Design review of an antibody Fv against a DUF371 domain-containing protein

The starting design was an antibody Fv that sat across strands, loops and the end of a helix on a DUF371 domain-containing protein from Candidatus Bathyarchaeota archaeon. All structures and binding effects described here were predicted by computation, and none was measured.

Target sequence: MKHVYSFKAHGHENIRSKHQTTLMTTTDSELTPRGDCIIAVSASTGLQQLPLEIKEAAKKPETKITLTLFVEDYSFKTVGRGDSELTYSDPVDIVARKSTYTCGRTLMVDADKAATDIPETILEILQDPNTIIKIQLTYETQ

Starting design: VH: QVQLVQSGAEVKKPGASVKVSCKASGYTFTKSGMHWVRQAPGQGLEWMGYIAIKYGRTKYNEKFRGKATMTSDTSASTAYMELSSLRSDDTAVYYCARKNGPDIGLDYWGQGTTVTVSS VL: DIVMTQSPSTLSASVGDRVTITCKASQDINDVLAWYQQKPGKAPKLLISDASKLESGVPSRFSGSGSGTEFTLTISSLQPDDFATYFCQQYWYAPRTFGQGTKLEIK

Folding the sequences together gives this model.
């Protein structure tokens, strides 16, 4: 069983992508350099708005969850898994975690990459506030 | 009042080059991207590429890679597009156009520069 | 490249008519589509961004809708100033491709 969900977000001058264990999108339009896990702002969705069938797939620990970021001709992906404690209850943020910590904004746990793993070429494009960032979430069970 | 004023019409022979200018006023030049669009006689619009002014980063439609070179001079609030090795099928009107954010199309356009390539 | 296909290519209509122009994308482009109006000898004018967001100064008789692969521009009551060529443009993928245009003529 496979589910795909796509949304858009924007670049921002203060995207730094230095956080070593998380990667995050937010619906907020404001960002300071201290928000070093944030890789996209003004996202068109948080986790709460996602369809019920996707939220149900995310609760299965065996679900493979992929976040893919696309800008221009480049892509970056991070892959993790579902967990029974994932609630998808936050309307603002989406957080991929290398750890197993769960909260209302946790997209996936045991992610293989975080914000710091974004290549410099992609980071430079993310720092342009005119950039459209395309985010694709893929859920694969089995 | 945002305004983009382009350089005047050009008549060129095959093999020559041309540099079209686009002078911007009425907004912060470095906060927007500048796109270039061509329109061949009697035809539709074709996106050529853009320059992210603040960063100098360019993205070209692959059709125009090696043909077009997009640059800017921030001190003069002017974007440029140079076409090299002109051929008769490069005859078109060339527009500069501003993109002021990810959620908007090309919101302000120059008046167009007609480039005619004939032997 | 994403192909944007407009229909019809030419549309004849009278003042006061309701007019619908369609634009179909060869792949899903979300809602990241603009509509432009162009009159002979002039630069295009932006009407609508992100499929449905009407640009400032554009008359309210213009509206846009759609997402994914199918989009429409509607003029609810045609005025003499509306006879022009209309283009859609997707800006989700590079290259940012235009439709071939729809010429709206007086009947």
């Amino acid at each position: 069983m496979k589910h795909v969900y796509s949304f858009k977000a924007h670049g921002h001058e203060n995207i730094r992508s230095k956080h070593q264990t998380t990667l995050m999108t937010t619906t907020d339009s404001e960002l300071t350099p201290r928000g070093d896990c944030i890789i996209a702002v003004s996202a068109s969705t948080g986790l709460q708005q996602l369809p019920l069938e996707i939220k149900e797939a995310a609760k299965k620990p065996e679900t493979k969850i992929t976040l893919t970021l696309f800008v221009e001709d480049y892509s970056f992906k991070t892959v993790g898994r579902g967990d029974s404690e994932l609630t998808y209850s936050d309307p603002v943020d989406i957080v991929a975690r290398k750890s197993t910590y769960t909260c209302g904004r946790t997209l996936m746990v045991d992610a293989d990459k975080a914000a710091t793993d974004i290549p410099e070429t992609i980071l430079e494009i993310l720092q342009d506030p005119n950039t459209i960032i395309k985010i694709q979430l893929t859920y694969e069970t089995q | 009042q945002v305004q983009l004023v382009q350089s005047g019409a050009e008549v060129k022979k095959p093999g020559a080059s041309v540099k079209v200018s686009c002078k911007a006023s009425g907004y912060t030049f470095t906060k927007s991207g500048m796109h270039w669009v061509r329109q061949a006689p009697g035809q539709g619009l074709e996106w050529m590429g853009y320059i992210a002014i603040k960063y100098g980063r360019t993205k070209y439609n692959e059709k125009f890679r090696g043909k077009a070179t997009m640059t800017s001079d921030t001190s003069a609030s002017t974007a440029y597009m140079e076409l090299s090795s002109l051929r008769s099928d490069d005859t078109a009107v060339y527009y500069c156009a501003r993109k002021n954010g990810p959620d908007i199309g090309l919101d302000y356009w120059g008046q167009g520069t007609t480039v005619t390539v004939s032997s | 490249d994403i192909v944007m296909t407009q229909s019809p290519s030419t549309l004849s209509a009278s003042v006061g008519d309701r007019v619908t122009i369609t634009c179909k994308a060869s792949q899903d482009i979300n809602d990241v589509l603009a509509w432009y109006q162009q009159k002979p000898g002039k630069a295009p004018k932006l009407l609508i961004s992100d499929a449905s967001k009407l640009e400032s100064g554009v008359p309210s008789r213009f509206s846009g809708s759609g997402s994914g692969t199918e989009f429409t521009l509607t003029i609810s009551s045609l005025q003499p100033d509306d006879f022009a060529t209309y283009f859609c443009q997707q800006y989700w993928y590079a290259p940012r491709t235009f439709g071939q245009g729809t010429k709206l003529e007086i009947k």

Numbering is sequential along each chain. Binder residues are marked heavy or light, and all others belong to the target.

In CDR-H3, heavy P102 lay against H10, N130 and I132, while the backbones of heavy G101 and CDR-H1's heavy K31 hydrogen-bonded to N130. Heavy K54, heavy R57, heavy K59 and light R96 met the acidic residues E13, E72, D73 and D128. Light Y91 and light W92 covered I132, and light D31 and light D50 paired with K8. Each step mutated the best design so far, called the parent.

Step 1. Heavy Y55K replaced a CDR-H2 tyrosine that touched D128 and hydrogen-bonded to the Q127 backbone, and heavy P102K replaced the proline against H10, N130 and I132. The pair was predicted to be severely damaging. No reliable pose emerged, so neither new contacts nor individual blame could be assigned.

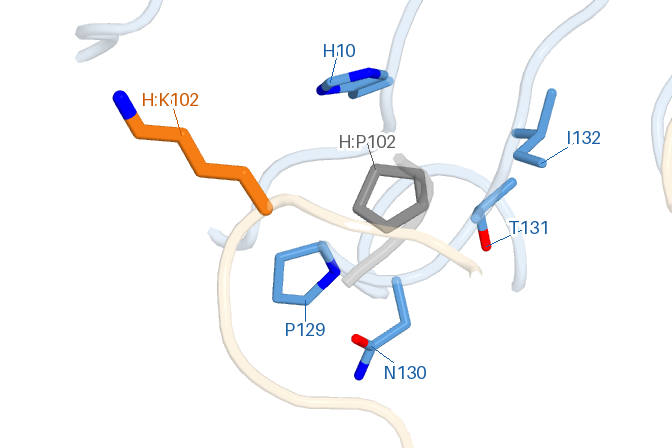
Heavy P102K laid onto the parent's pose near H10, N130 and I132, with the old side chain gray, the new one orange and target residues blue. Each close-up shows one of several predicted models, with close polar atoms joined by dashes; the text goes by what most predictions agree on, which may be fewer bonds.

Step 2. Heavy G33D in CDR-H1 was combined with light Y93F in CDR-L3, where the old residues had only grazed N130 and K134, respectively. Predicted to be strongly advantageous, both mutations were carried forward. Heavy D33 rested against N130, although close to the like charge of D128; light F93 still only grazed K134, and heavy R57 lost its salt bridge to E72. Filling space beside N130 may have outweighed the electrostatic costs, but neither mutation was tested alone.

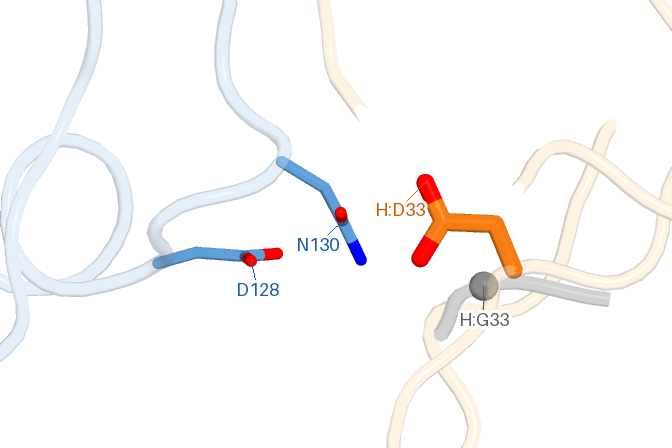
Heavy G33D beside target D128 and N130.

Step 3. Heavy P102S removed the proline lying on H10 and N130, while light V32W enlarged a CDR-L1 valine at the edge of K8 and I132. The prediction was severely damaging, and the parent stayed. The variant could not be placed with confidence. Lost proline packing or crowding by tryptophan could each have been responsible.

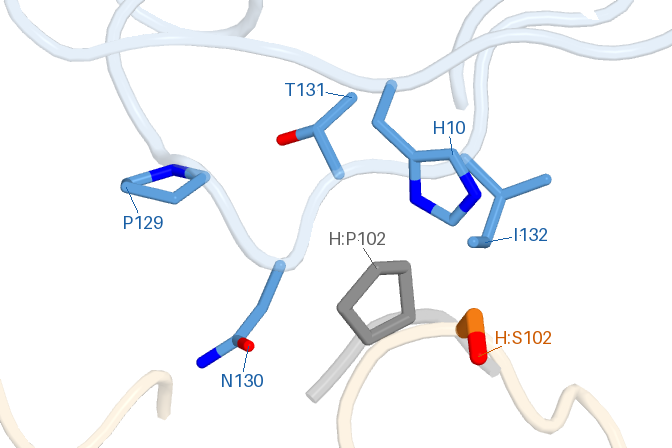
Heavy P102S near target H10, N130 and I132.

Step 4. Light Y91M and light W92E changed adjacent CDR-L3 aromatics that covered I132; the tryptophan also touched K8 and K134 and made a backbone hydrogen bond to K134. Together they were predicted to be highly damaging. There was no dependable pose to inspect, though trading two rings for a flexible chain and a charge plausibly suited the nonpolar I132 poorly.

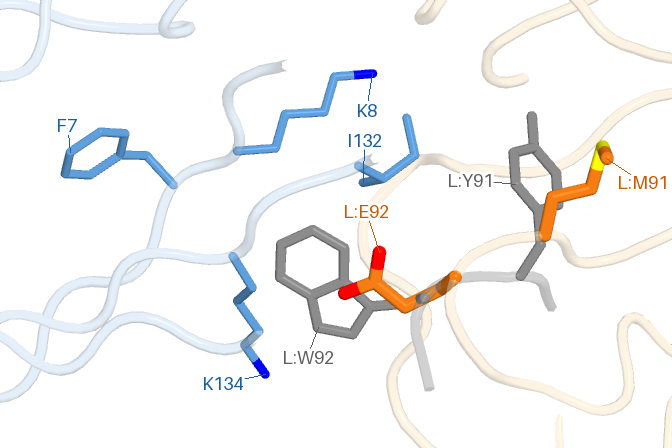
Light Y91M and light W92E with target F7, K8, I132 and K134.

Step 5. Heavy N100Q lengthened a CDR-H3 residue that scarcely reached N130. It was predicted to be tolerated, with no clear change, and was not kept. Glutamine made equally little contact, suggesting that this side chain contributed little to the interface.

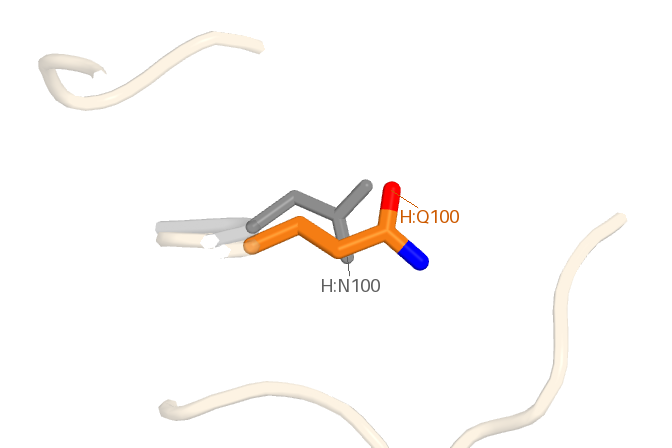
Heavy N100Q, with no target residue close enough to be drawn.

Step 6. Light N30L replaced a CDR-L1 asparagine that skimmed the strand residues S6, F7 and K8. The mutation was tolerated in the prediction but brought no advantage, so the parent stood. Leucine settled against all three. Elsewhere, heavy D103 gained a salt bridge to K8, light F93 reached F70, and a backbone hydrogen bond to K134 passed from light W92 to light D28. The added contacts did not explain the flat result.

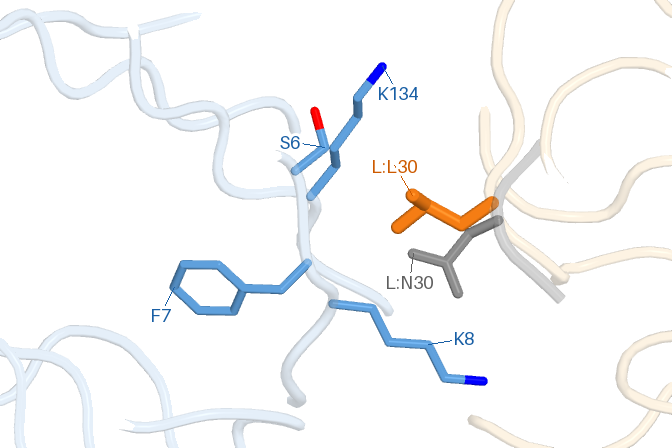
Light N30L beside target S6, F7, K8 and K134.

Step 7. Heavy D33N neutralized the aspartate against N130 and near D128, and heavy D103L replaced the CDR-H3 aspartate that touched and hydrogen-bonded to H10. This combination was predicted to be severely damaging. Heavy N33 stayed against N130, while heavy L103 lay on K8 and I132 and lost the bond to H10. Removing an acid from beside H10 and K8 was a plausible cause, but the two effects could not be separated.

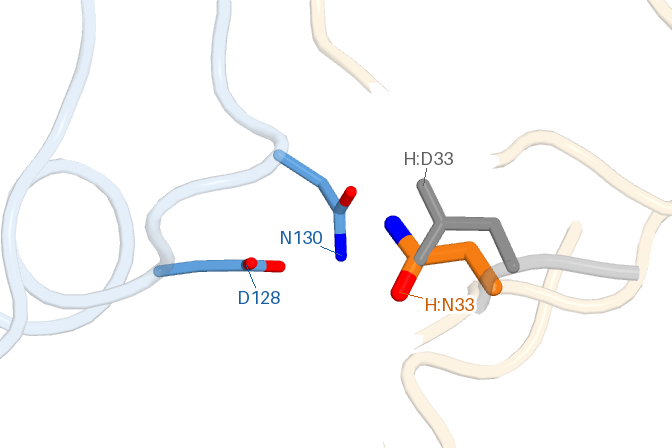
Heavy D33N with target D128 and N130.

Step 8. Heavy P102V exchanged the proline on H10 and N130, and light N30R put a positive charge where asparagine had skimmed S6, F7 and K8. The predicted effect was highly damaging. The Fv took a different pose, with heavy V102 on Y74, P119 and T121 and light R30 paired with D117. These contacts probably reflected loss of the original fit rather than a useful second site.

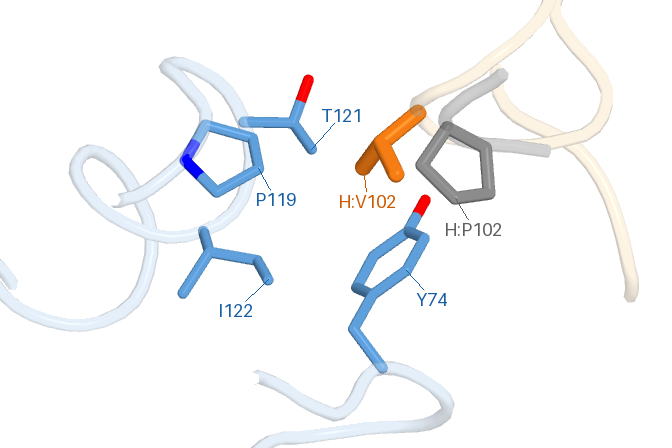
Heavy P102V near target Y74, P119 and T121, with the old binder laid onto the new pose.

Step 9. Light W92L shrank the residue that covered K8, I132 and K134 and bonded through its backbone to K134. It was predicted to be advantageous, and the variant became the parent. Leucine kept the packing on I132 and K134 but gave up the other contacts. Heavy D103 gained a salt bridge to K8, and light D28 gained a salt bridge and a backbone hydrogen bond to K134. The smaller nonpolar side chain may have kept I132 covered while giving both lysines room to reach acidic partners.

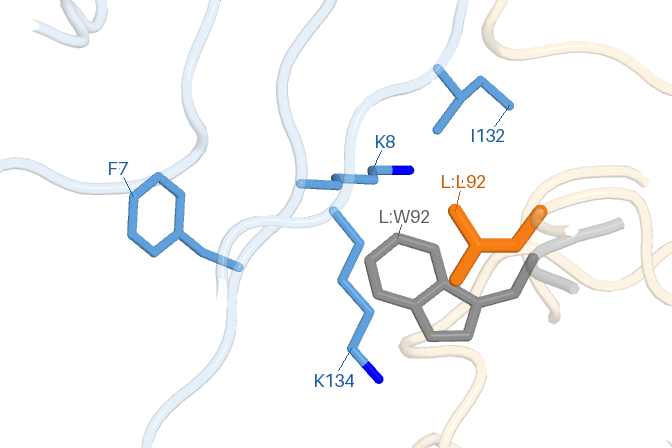
Light W92L among target F7, K8, I132 and K134.

Step 10. Light D50Q took the charge from a CDR-L2 residue paired with K8. The prediction showed it to be tolerated, about level with the parent, and it was not adopted. Glutamine hardly contacted K8. The lost salt bridge was perhaps dispensable because light D31 and heavy D103 also served that lysine.

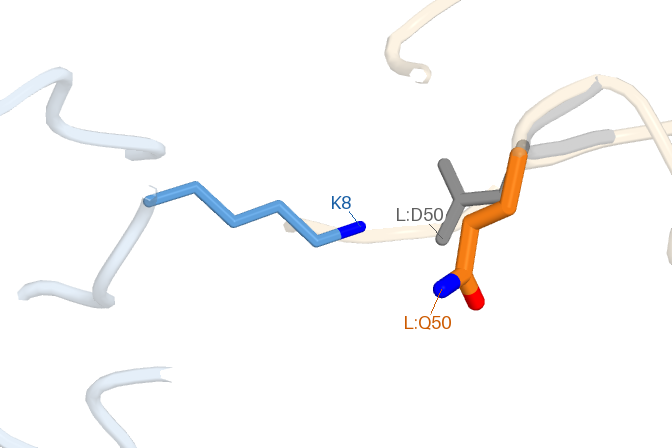
Light D50Q beside target K8.

Step 11. Heavy P102K, at the contact with H10 and N130, came with light A94S in CDR-L3, where alanine touched E72 and D73 and shared a backbone hydrogen bond with E72. The two were predicted to be severely damaging. Heavy K102 retained only H10, and light S94 only its packing on E72. Heavy D33 lost a hydrogen bond to N130, while heavy K99 gained one to that residue's backbone. A disturbed fit at either target loop could have accounted for the loss.

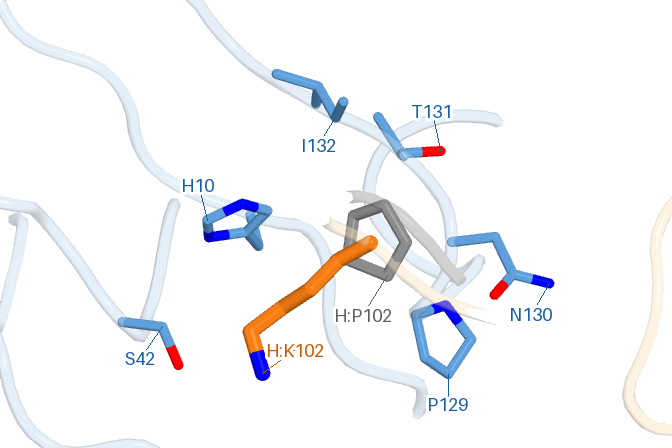
Heavy P102K with target H10, S42, N130 and I132.

Step 12. Heavy P102K was made alone, again replacing the proline against H10 and N130. It was predicted to be severely damaging even by itself. Lysine touched H10 and hydrogen-bonded to S42 but left N130, and light A94 lost its E72 backbone bond and D73 contact. New contacts from heavy K99 to the N130 backbone and light N30 to F7 did not compensate. Proline probably supplied both a compact fit and a constrained loop, consistent with the losses in the serine and valine variants.

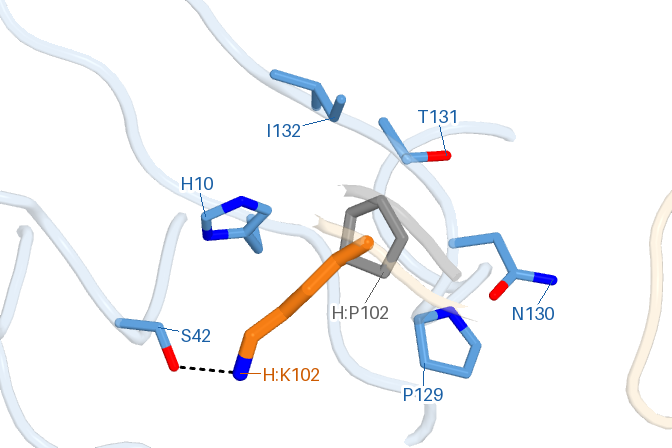
Heavy P102K near target H10, S42, P129 and N130.

Step 13. Heavy Y55W enlarged the ring that lay on D128 and bonded to the Q127 backbone, while light D50E lengthened an acid paired with K8. The pair was predicted to be tolerated, without clear gain, and the parent was retained. Tryptophan lost the hydrogen bond but spread over E13, D128 and P129, and glutamate preserved the salt bridge. Broader packing may have offset the missing bond.

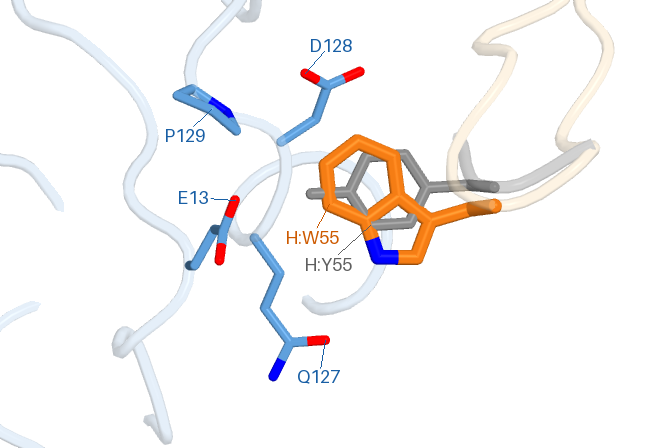
Heavy Y55W with target E13, Q127, D128 and P129.

Step 14. Heavy K59G removed a CDR-H2 side chain that lay along E72 and formed a salt bridge with D73. This was predicted to be damaging. Glycine made no consistent contact, and light A94 lost its E72 backbone bond and its hold on D73. The lysine therefore seemed to help secure this acidic loop against both chains.

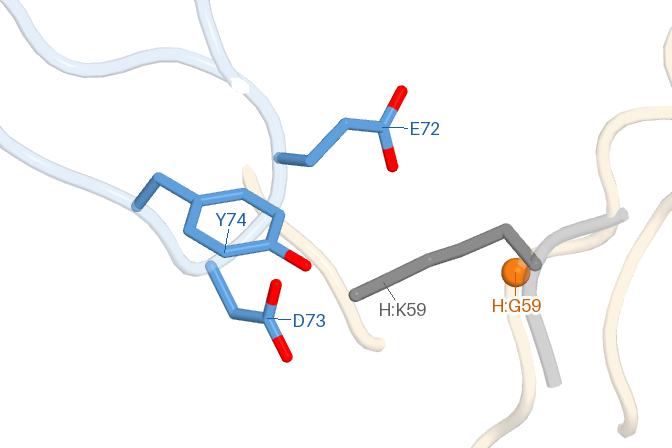
Heavy K59G beside target E72, D73 and Y74.

Step 15. Heavy K99F replaced a CDR-H3 lysine in marginal contact with N130 and I132. Predicted to be tolerated but essentially neutral, it was not kept. Phenylalanine rested on N130, while heavy D103 lost its bonds to K8 and H10 and light A94 lost contact with D73. The new packing may have balanced those losses.

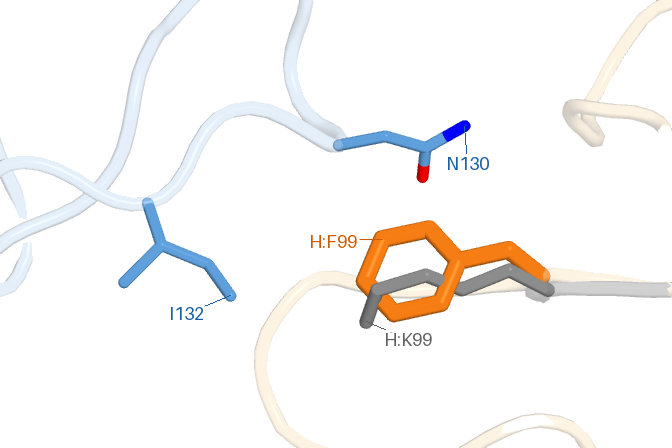
Heavy K99F near target N130 and I132.

The best design overall came from step 9 and carried heavy G33D, light W92L and light Y93F. It had a confidently modelled interface and was predicted to bind far better than the start.

Final design: VH: QVQLVQSGAEVKKPGASVKVSCKASGYTFTKSDMHWVRQAPGQGLEWMGYIAIKYGRTKYNEKFRGKATMTSDTSASTAYMELSSLRSDDTAVYYCARKNGPDIGLDYWGQGTTVTVSS VL: DIVMTQSPSTLSASVGDRVTITCKASQDINDVLAWYQQKPGKAPKLLISDASKLESGVPSRFSGSGSGTEFTLTISSLQPDDFATYFCQQYLFAPRTFGQGTKLEIK

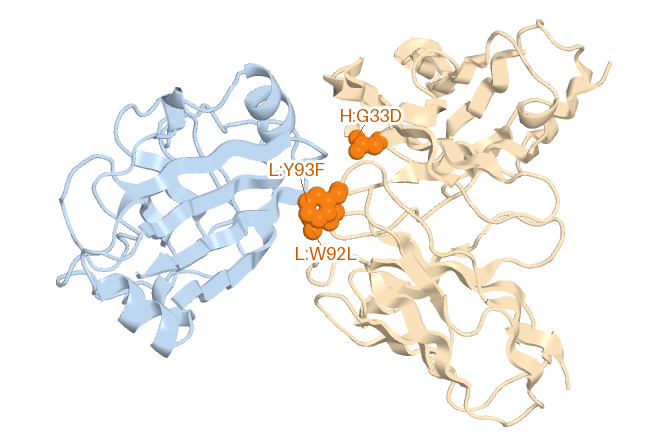
The whole final complex, with the target pale blue, the binder pale orange and side chains that differ from the start as orange spheres.

The predictions favored a close fit around H10 and N130, built on proline at heavy 102. Aspartates at heavy 33 and heavy 103 were worth retaining, as was phenylalanine at light 93, although each was changed only in a pair. On the strand bearing I132 and K134, nonpolar cover was favored, with tyrosine at light 91 and leucine ahead of tryptophan at light 92. The E72 and D73 loop was better served by lysine than glycine at heavy 59. Acids surrounded K8, but light 50 did not need to be one, and heavy 55, heavy 99, heavy 100 and light 30 each accepted a substitution without gain. The changes to avoid were replacing heavy P102, stripping the side chain from heavy K59, removing the acids at heavy 33 and heavy 103 together, and combining loss of the light 91 ring with an acid at light 92.